The binder covers a patch made mostly of loops, with helices and strand residues alongside, on a dinitrogenase iron-molybdenum cofactor biosynthesis domain-containing protein from Bradyrhizobium. The surface mixes oily side chains with polar ones.

Target sequence: MKIDSTTFGTITIDGKTYEHDVVVRLSGEIVKRKKKLSKKLHGTSHVLSEDEARFLFERGCDQVVIGSGQMGNVHLSPEAEAYFERKGCEVLLKPTPEAIQMFNRSRARRIGLFHVTC

The starting binder was a 123-residue nanobody: QVQLQESGGGLVQAGGSLRLSCTTSGLISRIEILSWFRQAPGEEREFVGAIERTGSRTDYADSVKGRFTISRDNAKNTFYLQMNSLKTEDTAVYYCAALVQSPSNLLNFEIYWGQGTQVTVSS

Residues are numbered sequentially along each chain, not by an antibody scheme. All structures and binding outcomes here were computed, and none was measured in an experiment.

## Variant 1: S29F

The first replacement changed Ser29 in CDR1, the binder's first binding loop, where it had no lasting contact with the target. The S29F form was predicted to grip the target about as tightly as the start, which remained the running best. Phe29 found no partner either, and binder Ile33 lost its contact with target Met71 at no apparent cost.

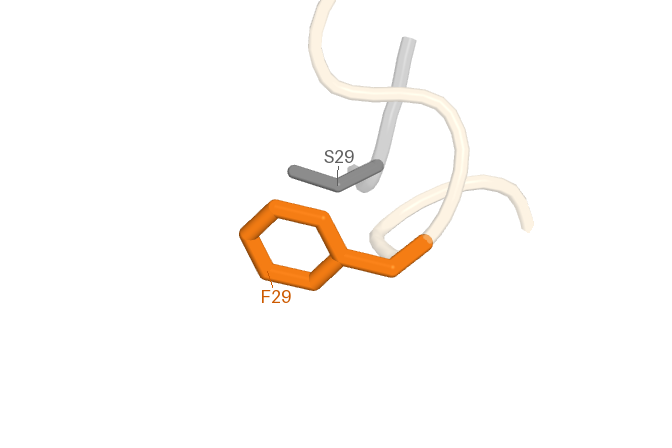
S29F, with the old side chain gray and the new one orange; target residues, blue in close-ups, are too distant to appear here. Only one of the repeated predictions is pictured each time, with dashes for its possible hydrogen bonds; the text follows the consensus of the predictions, so the two can differ.

## Variant 2: D59S

Asp59 in CDR2 lay against target Phe8 and Thr117, hydrogen bonding to Thr117 and the backbone of Cys118. D59S probably left the binder holding less tightly, according to the prediction. The variant could not be placed reliably on the target, but serine is plausibly too short to keep those bonds.

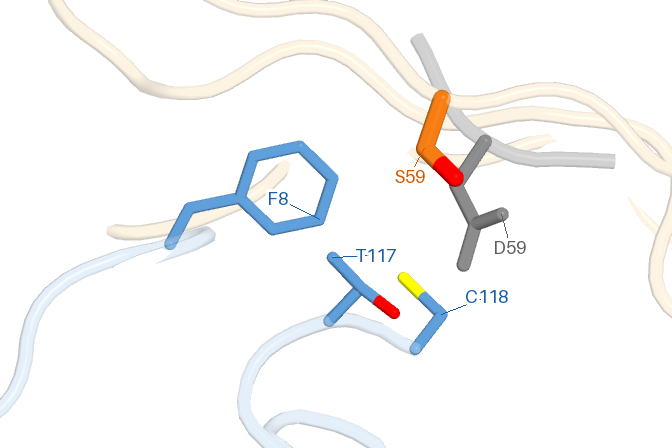
D59S beside target Phe8, Thr117 and Cys118.

## Variant 3: A97L and F109L

In CDR3, Ala97 grazed target Met71, while Phe109 rested on target Pro97. The predicted binding outlook for A97L with F109L was likely negative. No dependable binding arrangement emerged. Leucine may have crowded position 97, though the two replacements were not tested separately.

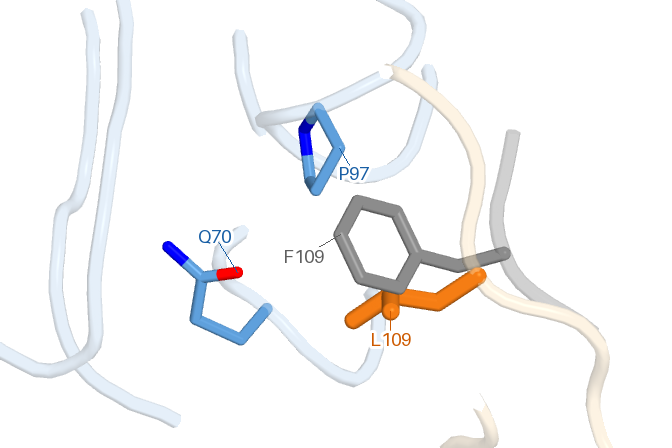
F109L laid onto the earlier design's pose, with target Gln70 and Pro97.

## Variant 4: D59L and L107T

This pair replaced binder Asp59, with its hydrogen bonds to target Thr117 and Cys118, and CDR3's Leu107, which touched target Gln101. The resulting form was predicted to grip less tightly than the running best. Its placement was uncertain. Leucine's side chain cannot hydrogen bond, so losing aspartate's bonds is again a reasonable explanation, although L107T may have contributed.

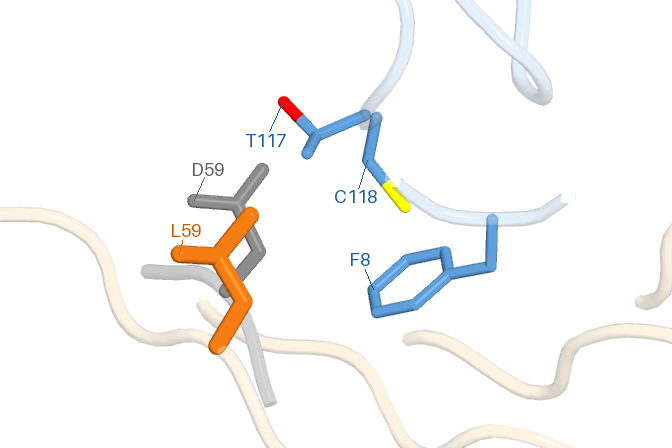
D59L with target Phe8, Thr117 and Cys118.

## Variant 5: N108G

Asn108 in CDR3 had no consistent partner on the target. N108G probably left predicted binding about as tight as before. Glycine made no steady contact either, suggesting that the interface asked little of this side chain.

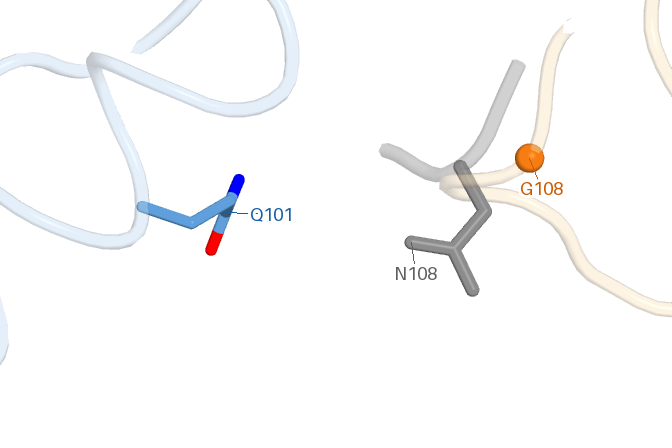
N108G near target Gln101.

## Variant 6: R57S and I111N

Arg57 in CDR2 leaned on target Phe8, and Ile111 in CDR3 on target Met71. For R57S with I111N, the computed binding outlook was likely negative. The new contacts could not be trusted, but both replacements offer less hydrocarbon to cover these oily target residues, and either could have mattered.

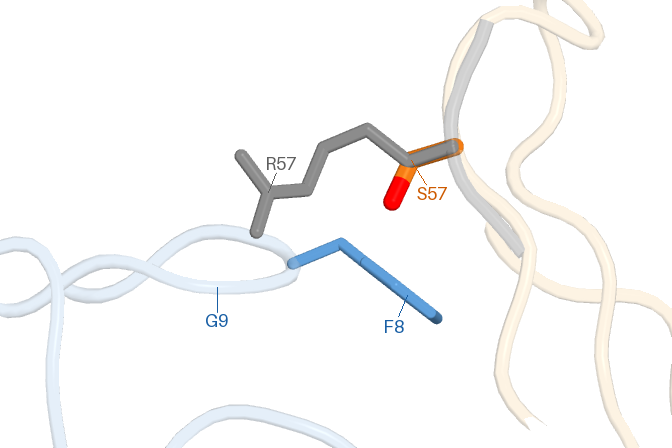
R57S overlaid on the earlier design's pose, with target Phe8 and Gly9.

## Variant 7: I111F

Here binder Ile111, the neighbour of target Met71, was replaced alone. The I111F form was expected to grip less tightly than the running best. It had no clear position on the target. Phenylalanine is also hydrophobic, so shape probably matters here as well as oiliness.

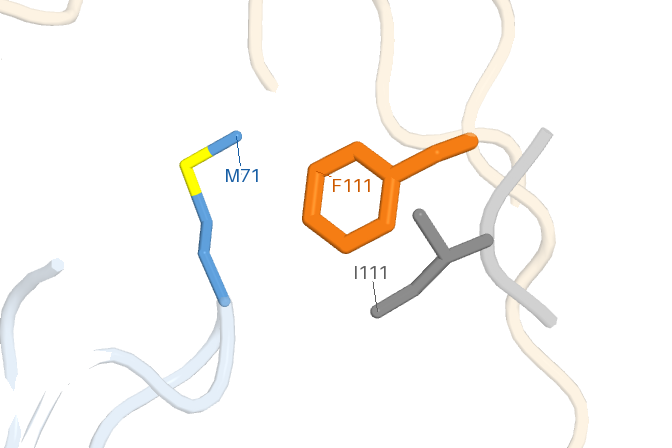
I111F next to target Met71.

## Variant 8: A97W and L107F

Aromatic residues replaced binder Ala97, which brushed target Met71, and binder Leu107, which met target Gln101. The pair probably weakened binding, as modelled. No reliable complex emerged. Both variants that enlarged position 97 fared worse, hinting at limited room, though each carried a second replacement.

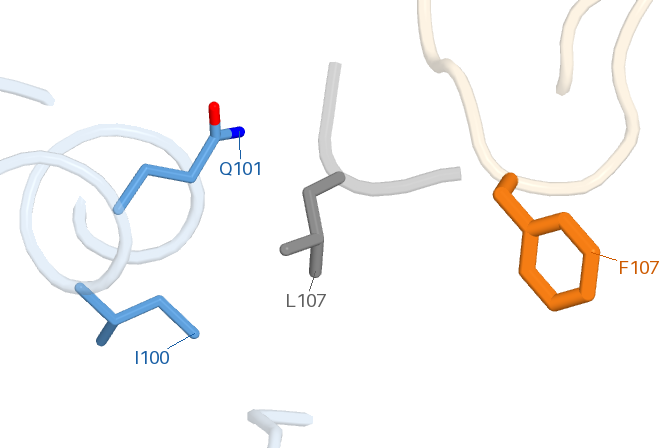
L107F laid onto the earlier design's pose, with target Ile100 and Gln101.

## Variant 9: L107G

This replacement removed the binder's Leu107 side chain from its place against target Gln101. The predicted binding outlook was likely neutral. Gly107 only skimmed target Pro97 and Gln101, so the leucine's packing seems to have been worth little.

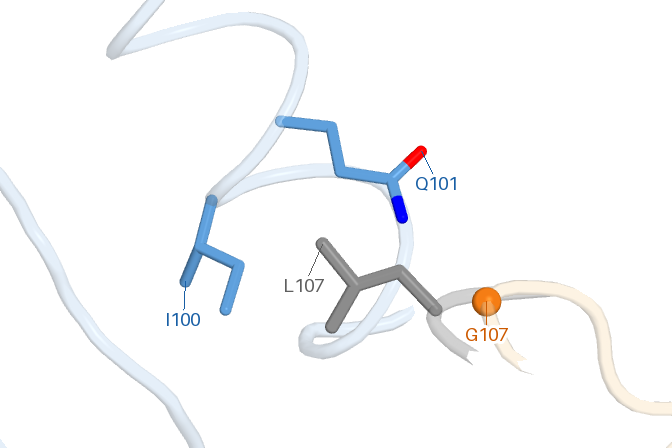
L107G beside target Ile100 and Gln101.

## Variant 10: L107R and N108V

Binder Leu107, on target Gln101, was changed along with its unengaged neighbour Asn108. This form was predicted to grip about as tightly as the running best. Arg107 kept the contact with Gln101, and Val108 stayed unengaged. Both positions appeared to tolerate quite different chemistry.

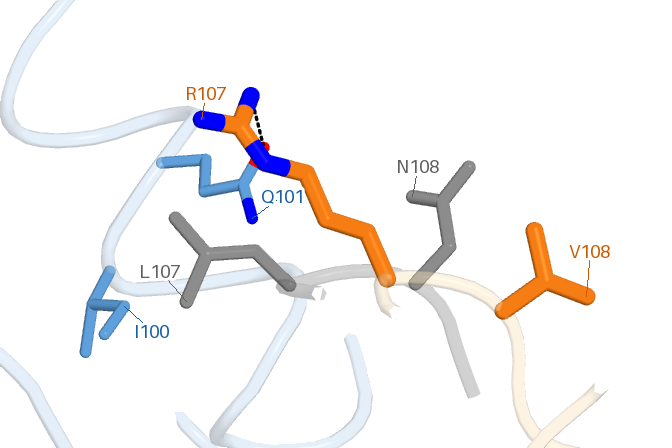
L107R and N108V with target Ile100 and Gln101.

## Variant 11: A50S and A98Q

Ala50 in CDR2 sat against target Cys118, and Ala98 in CDR3 just reached target Met71. In the prediction, A50S with A98Q probably left the binder holding less tightly. Its position was unresolved. Either replacement may have put a polar group in an oily spot without a hydrogen bond partner.

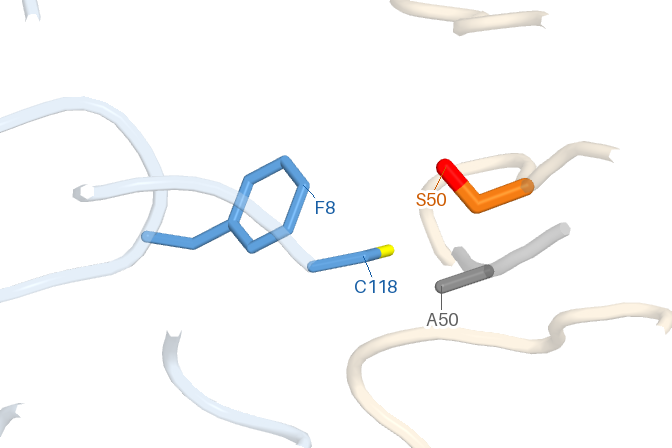
A50S near target Phe8 and Cys118.

## Variant 12: S35M and I111Y

Both replaced residues bordered target Met71: CDR1's Ser35 lightly, and CDR3's Ile111 more closely. The computed binding outlook was likely negative, so the start was still the running best. There was no trustworthy arrangement to inspect. Tyrosine may have fitted position 111 poorly, as phenylalanine seemed to, but the longer side chain at 35 could also have interfered.

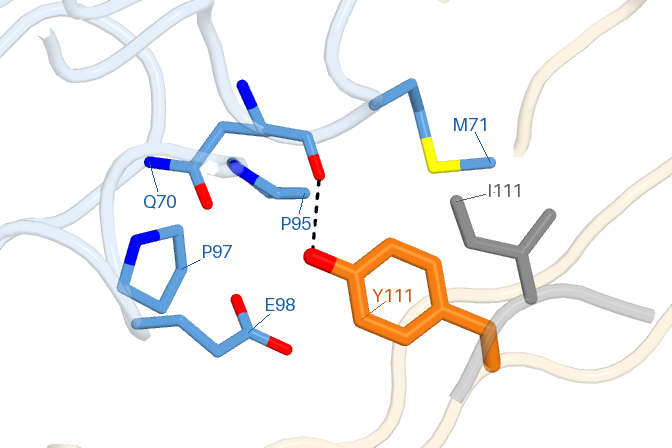
I111Y among target Gln70, Met71, Pro95, Pro97 and Glu98.

## Variant 13: R57K and L107P

Binder Arg57 lay on target Phe8, and binder Leu107 on target Gln101. The form with R57K and L107P was predicted to grip more tightly and became the running best.

Lys57 kept the packing against Phe8 and added a hydrogen bond to its backbone. Pro107 touched target Glu98, while binder Ile33 lost contact with target Met71. The new bond may have helped, or proline may have stiffened CDR3 usefully; neither replacement was tried alone.

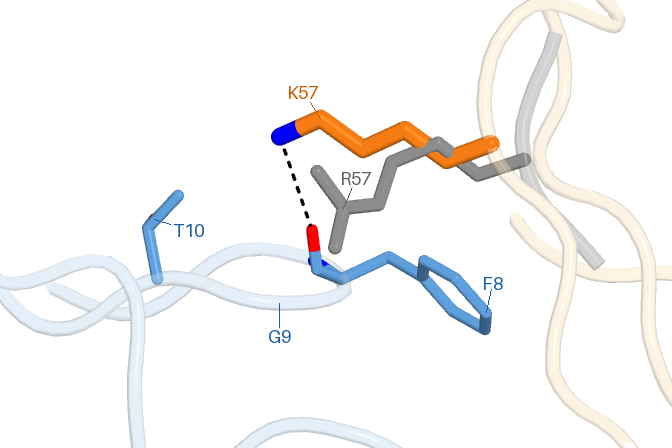
R57K with target Phe8, Gly9 and Thr10.

## Variant 14: F109I

With R57K and L107P carried forward, isoleucine replaced binder Phe109, which rested on target Pro97. F109I probably left the binder holding far more tightly, by the prediction, and it joined the running best.

Ile109 lay against both Pro95 and Pro97 of the target. A compact, branched side chain may nestle against these prolines better than a broad, flat ring. The earlier leucine here came with A97L, so it was no clean comparison.

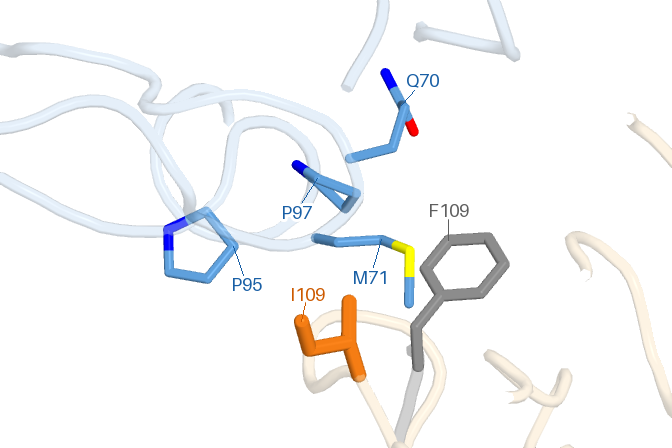
F109I among target Gln70, Met71, Pro95 and Pro97.

## Variant 15: L99R and E110Y

In the running best's CDR3, Leu99 touched target Met71, and Glu110 had no regular contact. The predicted binding outlook for L99R with E110Y was likely positive, and both were kept.

Arg99 still lay against Met71 and added hydrogen bonds to the side chain and backbone of target Gln70, while Tyr110 found no partner. Elsewhere, binder Glu44 gained a hydrogen bond to target His75, and binder Ile33 lost contact with target Cys118. Arginine's hydrocarbon stem and polar tip plausibly suit this mixed spot, though its effect was not isolated.

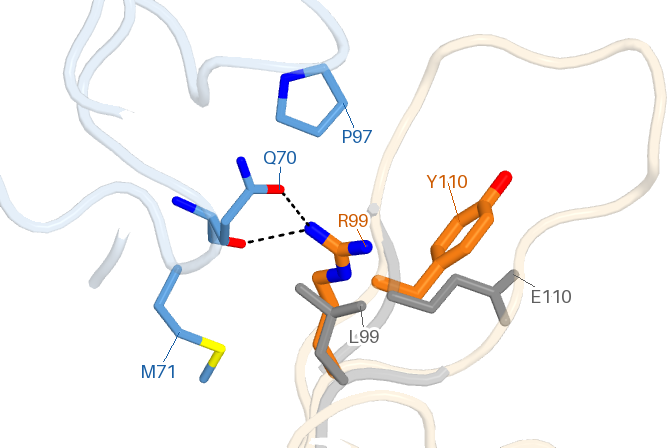
L99R and E110Y with target Gln70, Met71 and Pro97.

## Variant 16: A50L and I111L

Binder Ala50 now touched target Phe8 and Cys118, and binder Ile111 still met target Met71. The form with both leucines was predicted to grip far less tightly, leaving the running best unchanged. It could not be positioned with confidence. Leucine may be too bulky at 50, branched in an unsuitable place at 111, or both.

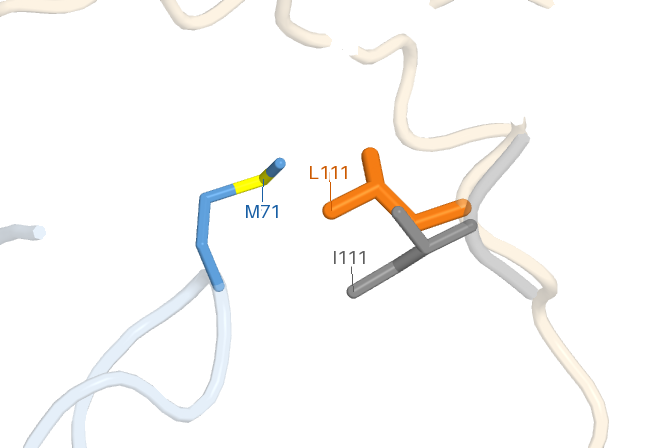
I111L overlaid on the earlier design's pose, with target Met71.

## What this target wants

The best design overall carried R57K, L99R, L107P, F109I and E110Y: QVQLQESGGGLVQAGGSLRLSCTTSGLISRIEILSWFRQAPGEEREFVGAIERTGSKTDYADSVKGRFTISRDNAKNTFYLQMNSLKTEDTAVYYCAARVQSPSNLPNIYIYWGQGTQVTVSS

It was predicted to bind far better than the start, with moderate confidence in the modelled interface.

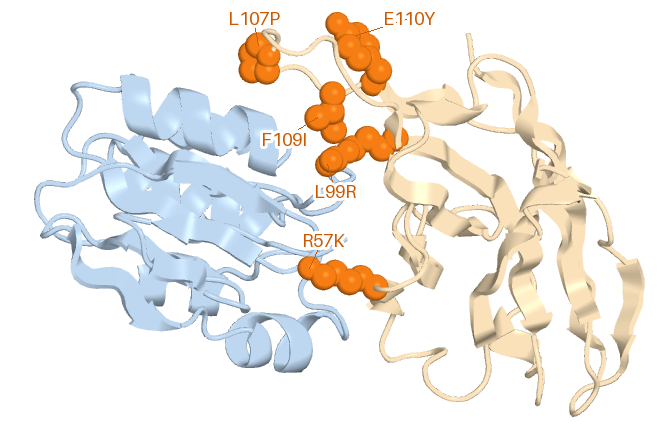
The whole final complex, with the target pale blue, the binder pale orange and side chains that differ from the start as orange spheres.

Around target Phe8, Thr117 and Cys118, the predictions favored a binder with hydrogen-bonding Asp59, small Ala50, and Lys57 reaching the target's backbone. Around target Gln70 and Met71, they favored Ile111 for packing and Arg99 for both packing and hydrogen bonds. The clearest single gain was branched, hydrophobic Ile109 against target Pro95 and Pro97. Binder Ile33 and framework Phe37 and Phe47 supplied further packing, and binder Asp62 formed a salt bridge with target Lys39, but these were never varied.

Binder positions 29, 107 and 108 were forgiving. The predictions argued against giving up Asp59 or placing an aromatic ring at 111. On the weaker evidence of paired replacements, they also discouraged bulk at 97, serine at 57, and any of the other substitutes tried at 50 and 111.